The surface of YunG that the binder covered was mostly greasy. YunG is a bacterial protein, and its covered face was formed by its last helix, the start of its chain and a short helix from the middle of the sequence. Aliphatic and aromatic side chains made up the centre, while a lysine, polar side chains and exposed backbone groups lay around them. The binder was a 63-residue minibinder that met this surface with two helices. All structures and outcomes described here were computed, with each complex predicted and then judged at its interface; nothing was measured.

Target sequence, YunG: MIDVNILEQIFKNCWSIDSSSKWTKENPANGQCGVTSLVLHDLYGGDIVKTWTNDGWHFYLYINGDRIDLTKSQFREPIDYRDNPSSREEAFLDTNMEQYRYLKGSVLTKIVNFFS

Starting binder sequence: QPLDPEEVEELILKIYTNFGGSRERIRRVIKELYEKNKSKFGVSDEELEELLEKVEREVRRRR

In silico complex, binder last:
């Protein structure tokens, strides 16, 4: 697996208003958890899981006994991770095809550049 | 400058060593990378398939 710190940097450089209407320069991960979980799931497989927060369901990835939550920085408070089962269908309710297509394409391009 | 076939082979190998999951998932990821970035790959669709098969054999042999 690519180093999680490098993955976090790749995604931070890809997140924009085009991947979430809640994006800001000050909180680039805002509203990105569903779409980010879908792209990570495309890359690594594993399980999309969720936990409840004051802002609603929070989606992330669980793979090989590890939790991968690249969008935790959007929250001011610690997350109570319950790792509840979820799905691509549920995560997709948090985004749309255009936002997903944008983020996936942007991330894939940066991955090519990273390994080139 | 587009990646030459040897550089594409090395990129495929790096992806196999860094991404977990099934052979089918990793192959899908590589094909999606290629389709989204064709101008960066100096290989044809057929050459990509040959390189995928070559790397898949090499990865299987190492286990």
């Amino acid at each position: 697996m690519i180093d999680v710190n490098i993955l976090e940097q790749i995604f931070k450089n890809c997140w924009s208003i085009d991947s979430s209407s809640k994006w800001t320069k000050e909180n680039p991960a805002n509203g990105q958890c569903g779409v980010t979980s879908l792209v990570l799931h495309d890359l690594y497989g594993g399980d999309i899981v969720k936990t409840w927060t004051n802002d609603g369901w929070h989606f992330y990835l669980y793979i090989n006994g590890d939790r991968i939550d690249l969008t935790k920085s959007q929250f001011r408070e610690p997350i109570d991770y319950r790792d509840n089962p979820s799905s691509r269908e549920e995560a997709f309710l948090d985004t749309n095809m255009e936002q997903y297509r944008y983020l996936k394409g942007s991330v894939l391009t940066k991955i090519v550049n990273f390994f080139s | 400058q587009p990646l030459d076939p040897e550089e594409v082979e090395e990129l495929i190998l790096k992806i196999y060593t860094n991404f977990g999951g099934s052979r089918e998932r990793i192959r899908r990821v590589i094909k999606e990378l290629y389709e989204k970035n064709k101008s960066k790959f100096g290989v044809s669709d057929e050459e990509l398939e040959e390189l995928l098969e070559k790397v898949e054999r090499e990865v299987r042999r190492r286990r």

In the starting model, the binder's first helix set L11, K14, I15, N18 and F19 against F115 of the target, and F19 also reached I2, L43, Y44 and I111. N18 paired backbone to backbone with M1. On the second helix, R25 hydrogen-bonded to the backbone of H41, E32 formed a salt bridge with K104, and L33 packed on L108, I111 and V112. N37 and K40 hydrogen-bonded to T109 and N113. Each variant below was compared with the reference, meaning the best design so far.

The first variant carried F to W at position 19 and R to F at position 25. It would seem that this pair left predicted affinity for the target far lower, and the starting design remained the reference. F19 had filled the greasy centre, and R25 had bonded to the backbone of H41 while lying on Y44 and G45. The variant's own placement was too uncertain to show what replaced these contacts. Phenylalanine cannot make the side-chain hydrogen bond of R25, which may have contributed, but the two substitutions were not separated.

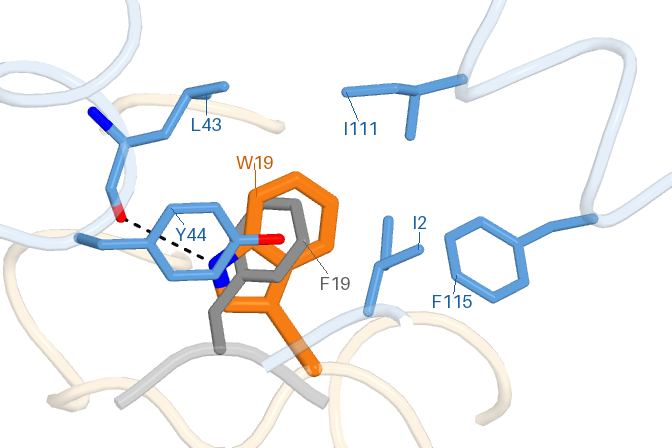
Close-up of F to W at binder position 19, with the old side chain in gray, the new one in orange and target residues I2, L43, Y44, I111 and F115 in blue. These views use one predicted model apiece and draw its polar contacts as dashes; a bond that most other predictions lack is treated as absent in the text.

The second variant combined N to Q at position 18 with E to G at position 32. Predicted affinity was greatly diminished versus the reference, which was kept. N18 had packed on F115 near the start of the target chain, and E32 had paired with K104. Glycine has no side chain with which to answer the lysine's charge, a likely part of the loss. The model gave no dependable position for Q18, so its share stayed open.

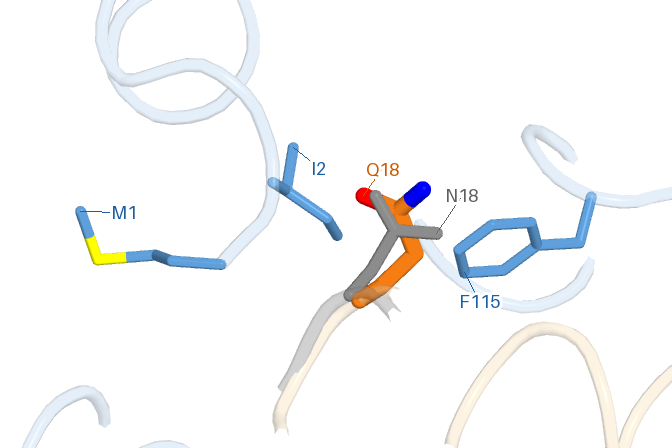
Close-up of N to Q at binder position 18, with target residues M1, I2 and F115.

Next came R to K at position 28 together with K to E at position 36. Against the reference, this variant won on predicted affinity and became the new reference. Residue 28 had no steady contact with the target before or after. K36 had only grazed R101 and L108, whereas E36 packed on G105. Exchanging a positive for a negative charge near the target's R101 and K104 probably eased a repulsion, though the pair was tested only together.

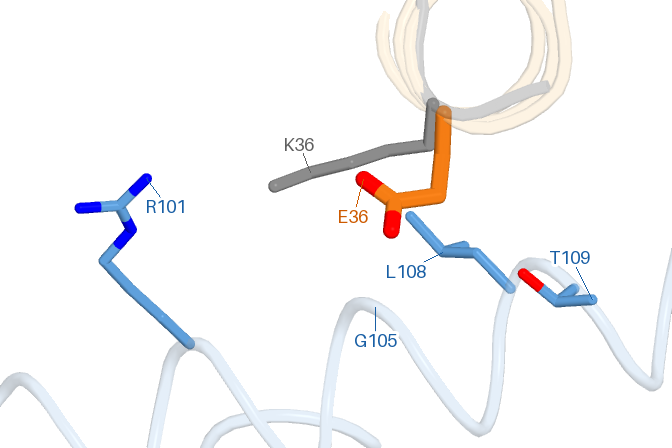
Close-up of K to E at binder position 36, with target residues R101, G105, L108 and T109.

The following variant placed Y at position 25 in place of R and F at position 29 in place of V. Its predicted bond with the target was weaker than in the reference, which stayed in place. Y25 kept only the packing on G45, losing the hydrogen bond to the backbone of H41 and the contact with Y44. F29 gained L108 and I111 beside L43, but L33 lost I111, N37 lost its packing on T109, and N18 lost its backbone pairing with M1. The larger F29 may have displaced its neighbours, so that its new contacts came at the expense of old ones.

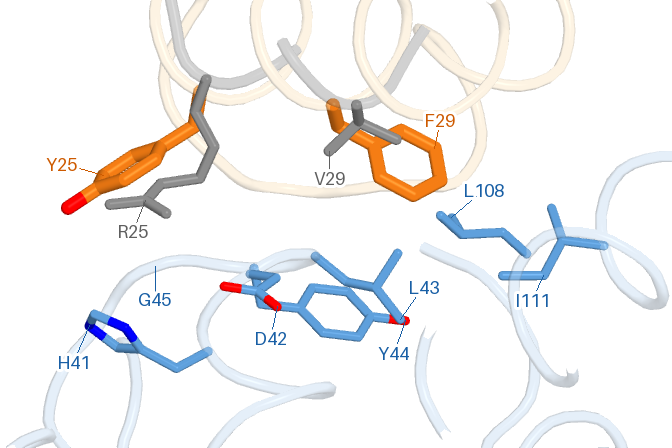
Close-up of R to Y at position 25 and V to F at position 29 of the binder, with target residues H41, D42, L43, Y44, G45, L108 and I111.

A single substitution followed, N to G at position 18. The modelled complex suggested that it tightened binding to the target by a wide margin, and it was carried forward. N18 had packed on F115 and paired through its backbone with M1 and I2; G18 made only slight contact with I2 and F115. In exchange, the backbone of the neighbouring F19 bonded to I2 and Y44. K14 lost its bond to the backbone of F115, R25 its bond to the backbone of H41, and F41 its packing on V112. With no side chain at position 18, the first helix could probably settle closer to the target. Because the change was made alone, the predicted gain belongs to it.

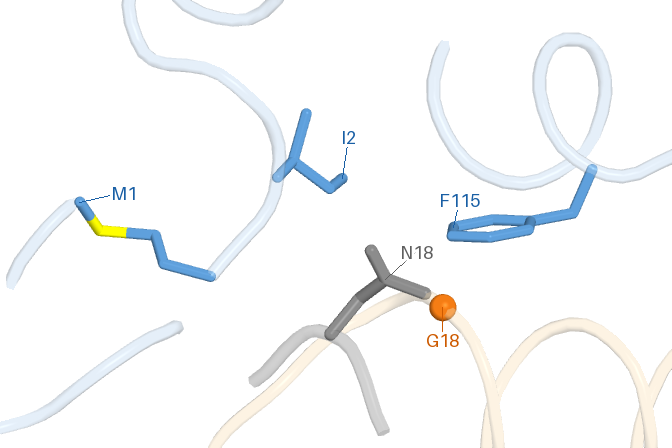
Close-up of N to G at binder position 18, with target residues M1, I2 and F115.

The next variant exchanged F for L at position 19 and L for I at position 33. It would seem that the pair left predicted affinity about where it was, and the reference was not replaced. L19 kept its backbone bond to Y44 and its packing on I111 and F115, but gave up the backbone pairing with I2 and the packing on I2, L43 and Y44. I33 held the same three residues as L33: L108, I111 and V112. I15 gained I111, while E36 lost G105 and L108. All the side chains exchanged were greasy, which may be why the surface tolerated them.

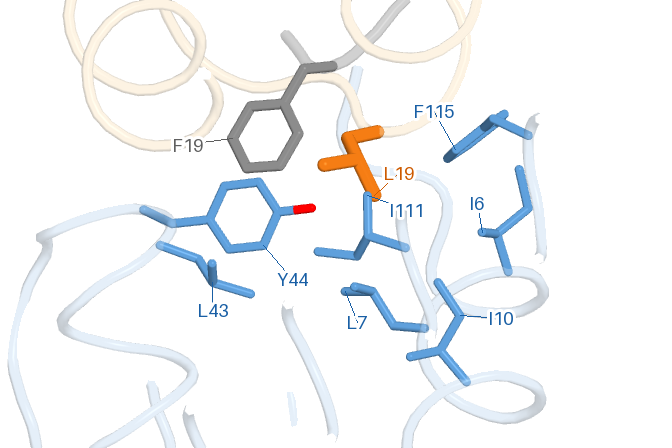
Close-up of F to L at binder position 19, with target residues I6, L7, I10, L43, Y44, I111 and F115.

G to N at position 18 was then tried with K to E at position 28. Predicted affinity was much diminished from the reference, which was retained. N18 recovered its backbone pairing with M1 and I2 and its packing, and K14 regained its bond to the backbone of F115. F19, however, lost both backbone bonds and its contact with F115. The asparagine side chain probably crowded the helix again, in keeping with the earlier gain from glycine. Residue 28 had no steady contact in either form, but its change of charge could not be excluded as a cause.

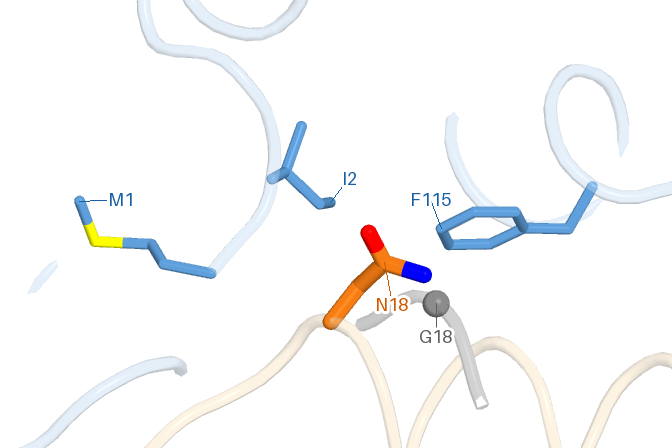
Close-up of G to N at binder position 18, with target residues M1, I2 and F115.

Another variant carried R to V at position 25 and E to Q at position 32. Against the reference, it lost heavily on predicted affinity and was set aside. In the reference of that stage, R25 bonded to the backbone of D42 and packed on L43 and Y44, while E32 paired with K104. Valine cannot form such a hydrogen bond and glutamine carries no charge, so both polar anchors were probably weakened. No reliable arrangement emerged to show which mattered more.

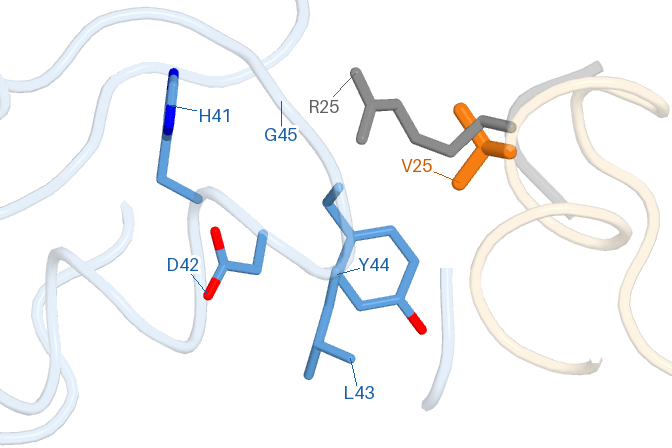
Close-up of R to V at binder position 25, laid onto the earlier design's pose, with target residues H41, D42, L43, Y44 and G45.

Position 25 was changed again, this time R to L, alongside G to Y at position 20. In this variant, the predicted bond with the target was far weaker than in the reference, which did not change. L25 still packed on Y44 but lost the bond to the backbone of D42, which a leucine side chain cannot make. Y20 packed on M1, and F19 lost its backbone bonds to I2 and Y44 and its contact with I111. The loss could have come from either substitution.

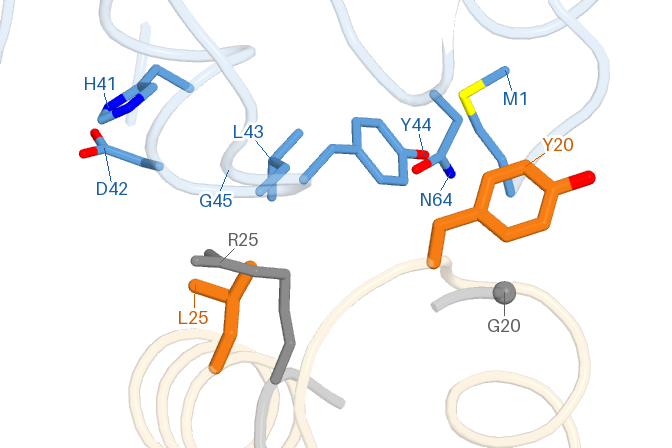
Close-up of R to L at position 25 and G to Y at position 20 of the binder, with target residues M1, H41, D42, L43, Y44, G45 and N64.

The next pair was F to M at position 19 and E to Q at position 32. The modelled complex suggested that it greatly loosened binding to the target, and the reference stood. M19 kept its backbone bond to Y44 and packed on Y44, I111 and F115, but lost I2 and L43. Q32 rested on L108 and no longer paired with K104. The missing negative charge offers a plausible reason, although M19 may also have contributed.

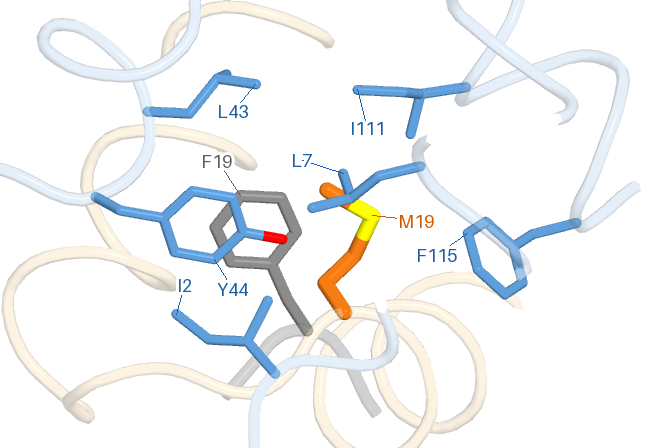
Close-up of F to M at binder position 19, with target residues I2, L7, L43, Y44, I111 and F115.

I to Q at position 15 was tested alone. It would seem that this substitution left predicted affinity far lower, and it was not kept. I15 had packed on F115 in the first helix. Glutamine is polar, and burying it against an aromatic ring was probably costly. The new complex was too poorly defined to show where Q15 went, but no other change could account for the loss.

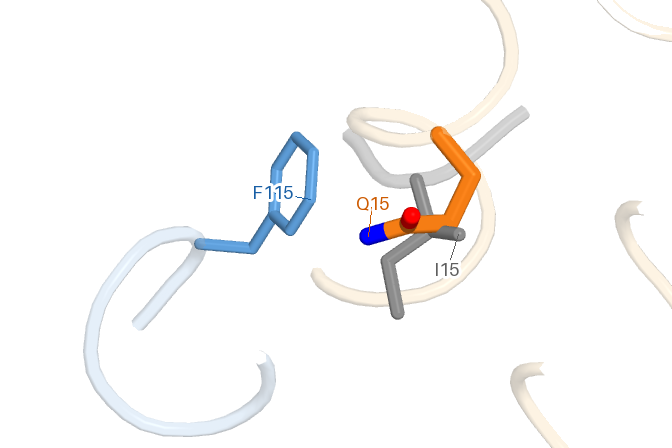
Close-up of I to Q at binder position 15, laid onto the earlier design's pose, with target residue F115.

Leucine was then placed at two positions, K to L at 14 and N to L at 37. Predicted affinity fell far below that of the reference, which remained. K14 had packed on F115, and N37 had hydrogen-bonded to T109. Leucine cannot replace that hydrogen bond, a possible reason for the loss. With no trustworthy placement of either new side chain, the contribution of K14 was unresolved.

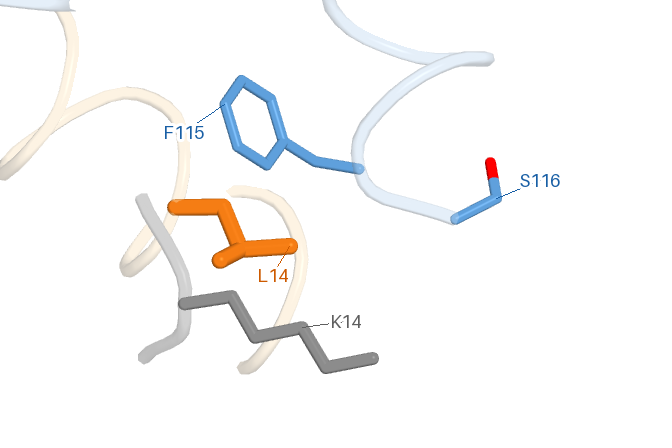
Close-up of K to L at binder position 14, with target residues F115 and S116.

The next variant joined I to V at position 15 with K to R at position 40. Against the reference, it won on predicted affinity and became the new reference. V15 kept the packing on F115. K40 had made only passing contact with T109 and N113, whereas R40 hydrogen-bonded to N113. E32 also gained L108 and F41 regained V112, while F19 lost I111. The firmer polar contact at N113 may have helped, but the two substitutions were not tested apart.

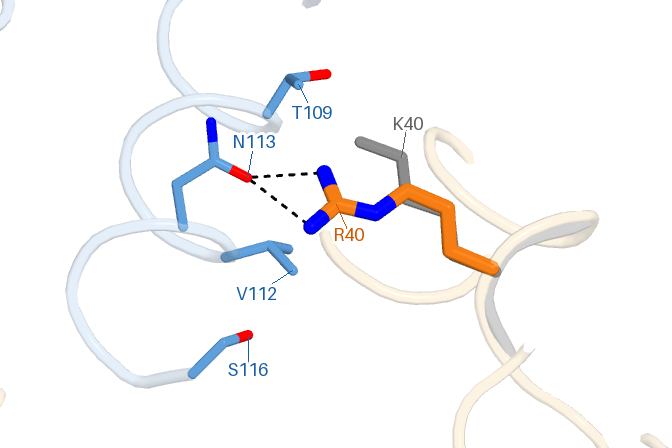
Close-up of K to R at binder position 40, with target residues T109, V112, N113 and S116.

F to H at position 19 was paired with E to M at position 36. The predicted bond with the target was far weaker in this variant than in the reference, which was retained. F19 had packed on I2, L43, Y44 and F115, and E36 on G105 and L108. Histidine is more polar than phenylalanine and probably suited the greasy centre poorly. The predicted structure was too unsettled to apportion the loss between the two positions.

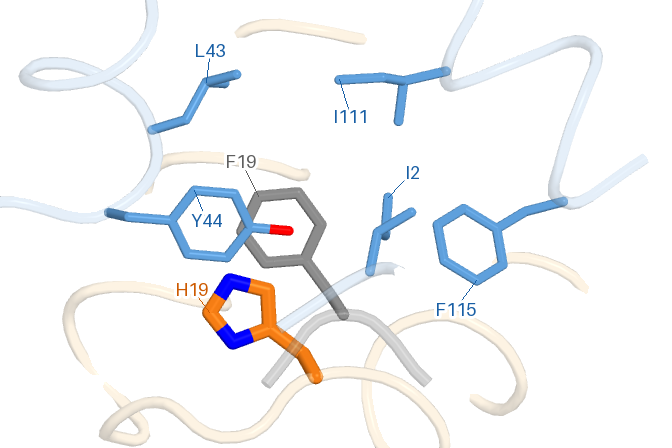
Close-up of F to H at binder position 19, laid onto the earlier design's pose, with target residues I2, L43, Y44, I111 and F115.

Leucine was next introduced at positions 19 and 21, replacing F and G. The modelled complex suggested that the pair tightened binding to the target, and it was carried forward. L19 gave up the backbone pairing with I2 but kept the one with Y44, and packed on I111 and F115. G21 had made no steady contact, whereas L21 packed on Y44. V15 gained I111, R25 gained a bond to the backbone of L43, and K28 gained one to the backbone of D42. The added greasy contact from L21 is a reasonable explanation, since L19 had earlier brought no clear gain alongside I33, but neither leucine was tested alone.

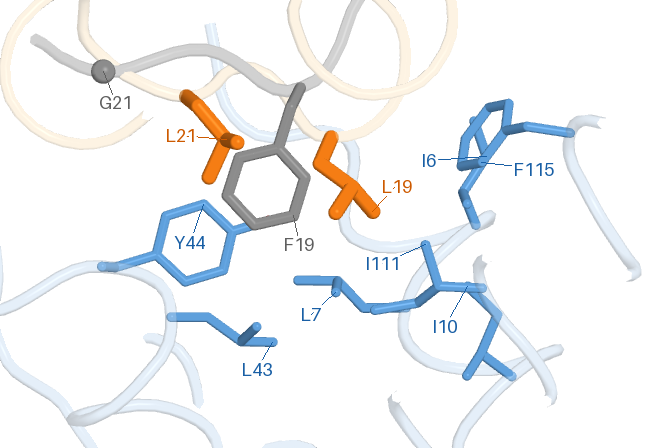
Close-up of F to L at position 19 and G to L at position 21 of the binder, with target residues I6, L7, I10, L43, Y44, I111 and F115.

R to T at position 25 was then combined with N to F at position 37. It would seem that these substitutions left predicted affinity far lower, and the reference was kept. T25 bonded to the backbone of L43 but not to that of D42. F37 packed on L108, T109 and V112 but lost the hydrogen bond to T109, which its side chain cannot form. E32 lost L108, E36 lost G105, and F41 lost V112. Weaker polar anchoring probably contributed, at one position or both.

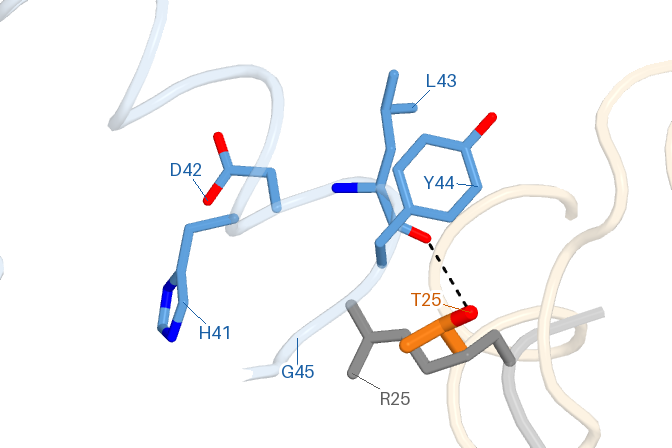
Close-up of R to T at binder position 25, with target residues H41, D42, L43, Y44 and G45.

Isoleucine was also placed at positions 15 and 33, replacing V and L. Predicted affinity was retained from the reference, with no clear difference, and the reference was left as it stood. I15 packed on I111 and F115 just as V15 had. I33 kept L108 and I111 but lost V112, while R40 gained V112 and N37 gained a bond to the backbone of L108. The exchanges were between greasy side chains of similar size, which probably explains the small effect.

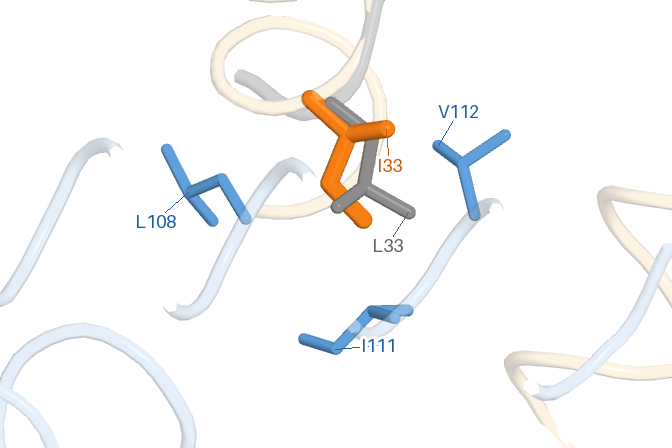
Close-up of L to I at binder position 33, with target residues L108, I111 and V112.

The best design overall was therefore the variant that had brought leucine to positions 19 and 21, and its predicted affinity was far higher than that of the starting design. It differed from the start at seven positions: V15, G18, L19, L21, K28, E36 and R40.

Final binder sequence: QPLDPEEVEELILKVYTGLGLSRERIRKVIKELYEENKSRFGVSDEELEELLEKVEREVRRRR

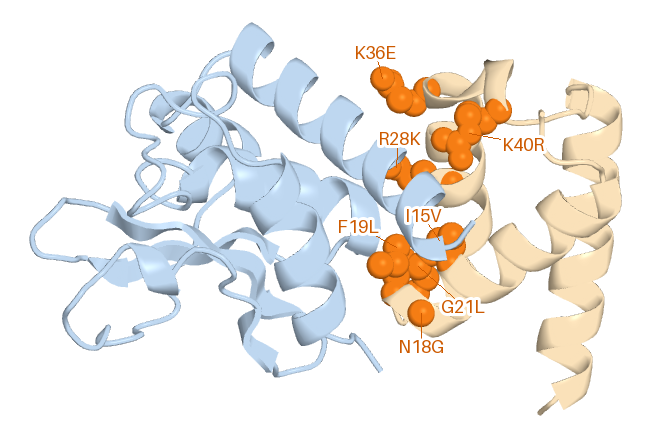
The whole final complex, with the target in pale blue, the binder in pale orange and the side chains that differ from the start shown as orange spheres.

Taken together, the predictions favored a binder whose first helix was greasy where it met F115 and I111 and slim where it approached the start of the target chain. Position 15 called for a branched aliphatic side chain: valine and isoleucine both served, while glutamine alone brought a large predicted loss. Position 18 gave the clearest lesson. Glycine brought a large gain by itself, and asparagine was best avoided there. Position 19 accepted phenylalanine or leucine; tryptophan, methionine and histidine all appeared in much weaker variants, though never alone. Leucine at position 21 was a promising partner for Y44, with its separate effect untested.

On the second helix, the predictions favored keeping arginine at position 25, where it bonded to the target backbone around H41 to L43. Every replacement tried there accompanied a loss, always beside a second substitution. Glutamate at position 32 suited K104, and the variants that removed its charge all fared much worse, again in company. Position 33 needed an aliphatic side chain and tolerated leucine or isoleucine. Asparagine at position 37 was worth keeping for T109, and arginine at position 40 was favored for N113, both with the doubt that attends paired changes. Glutamate at position 36 was preferable to lysine near the target's positive charges, with the same reservation. More broadly, the predictions advised against trading polar anchors at the rim for greasy bulk, and against judging a variant by its added contacts alone, since several that gained packing were still predicted to bind less well.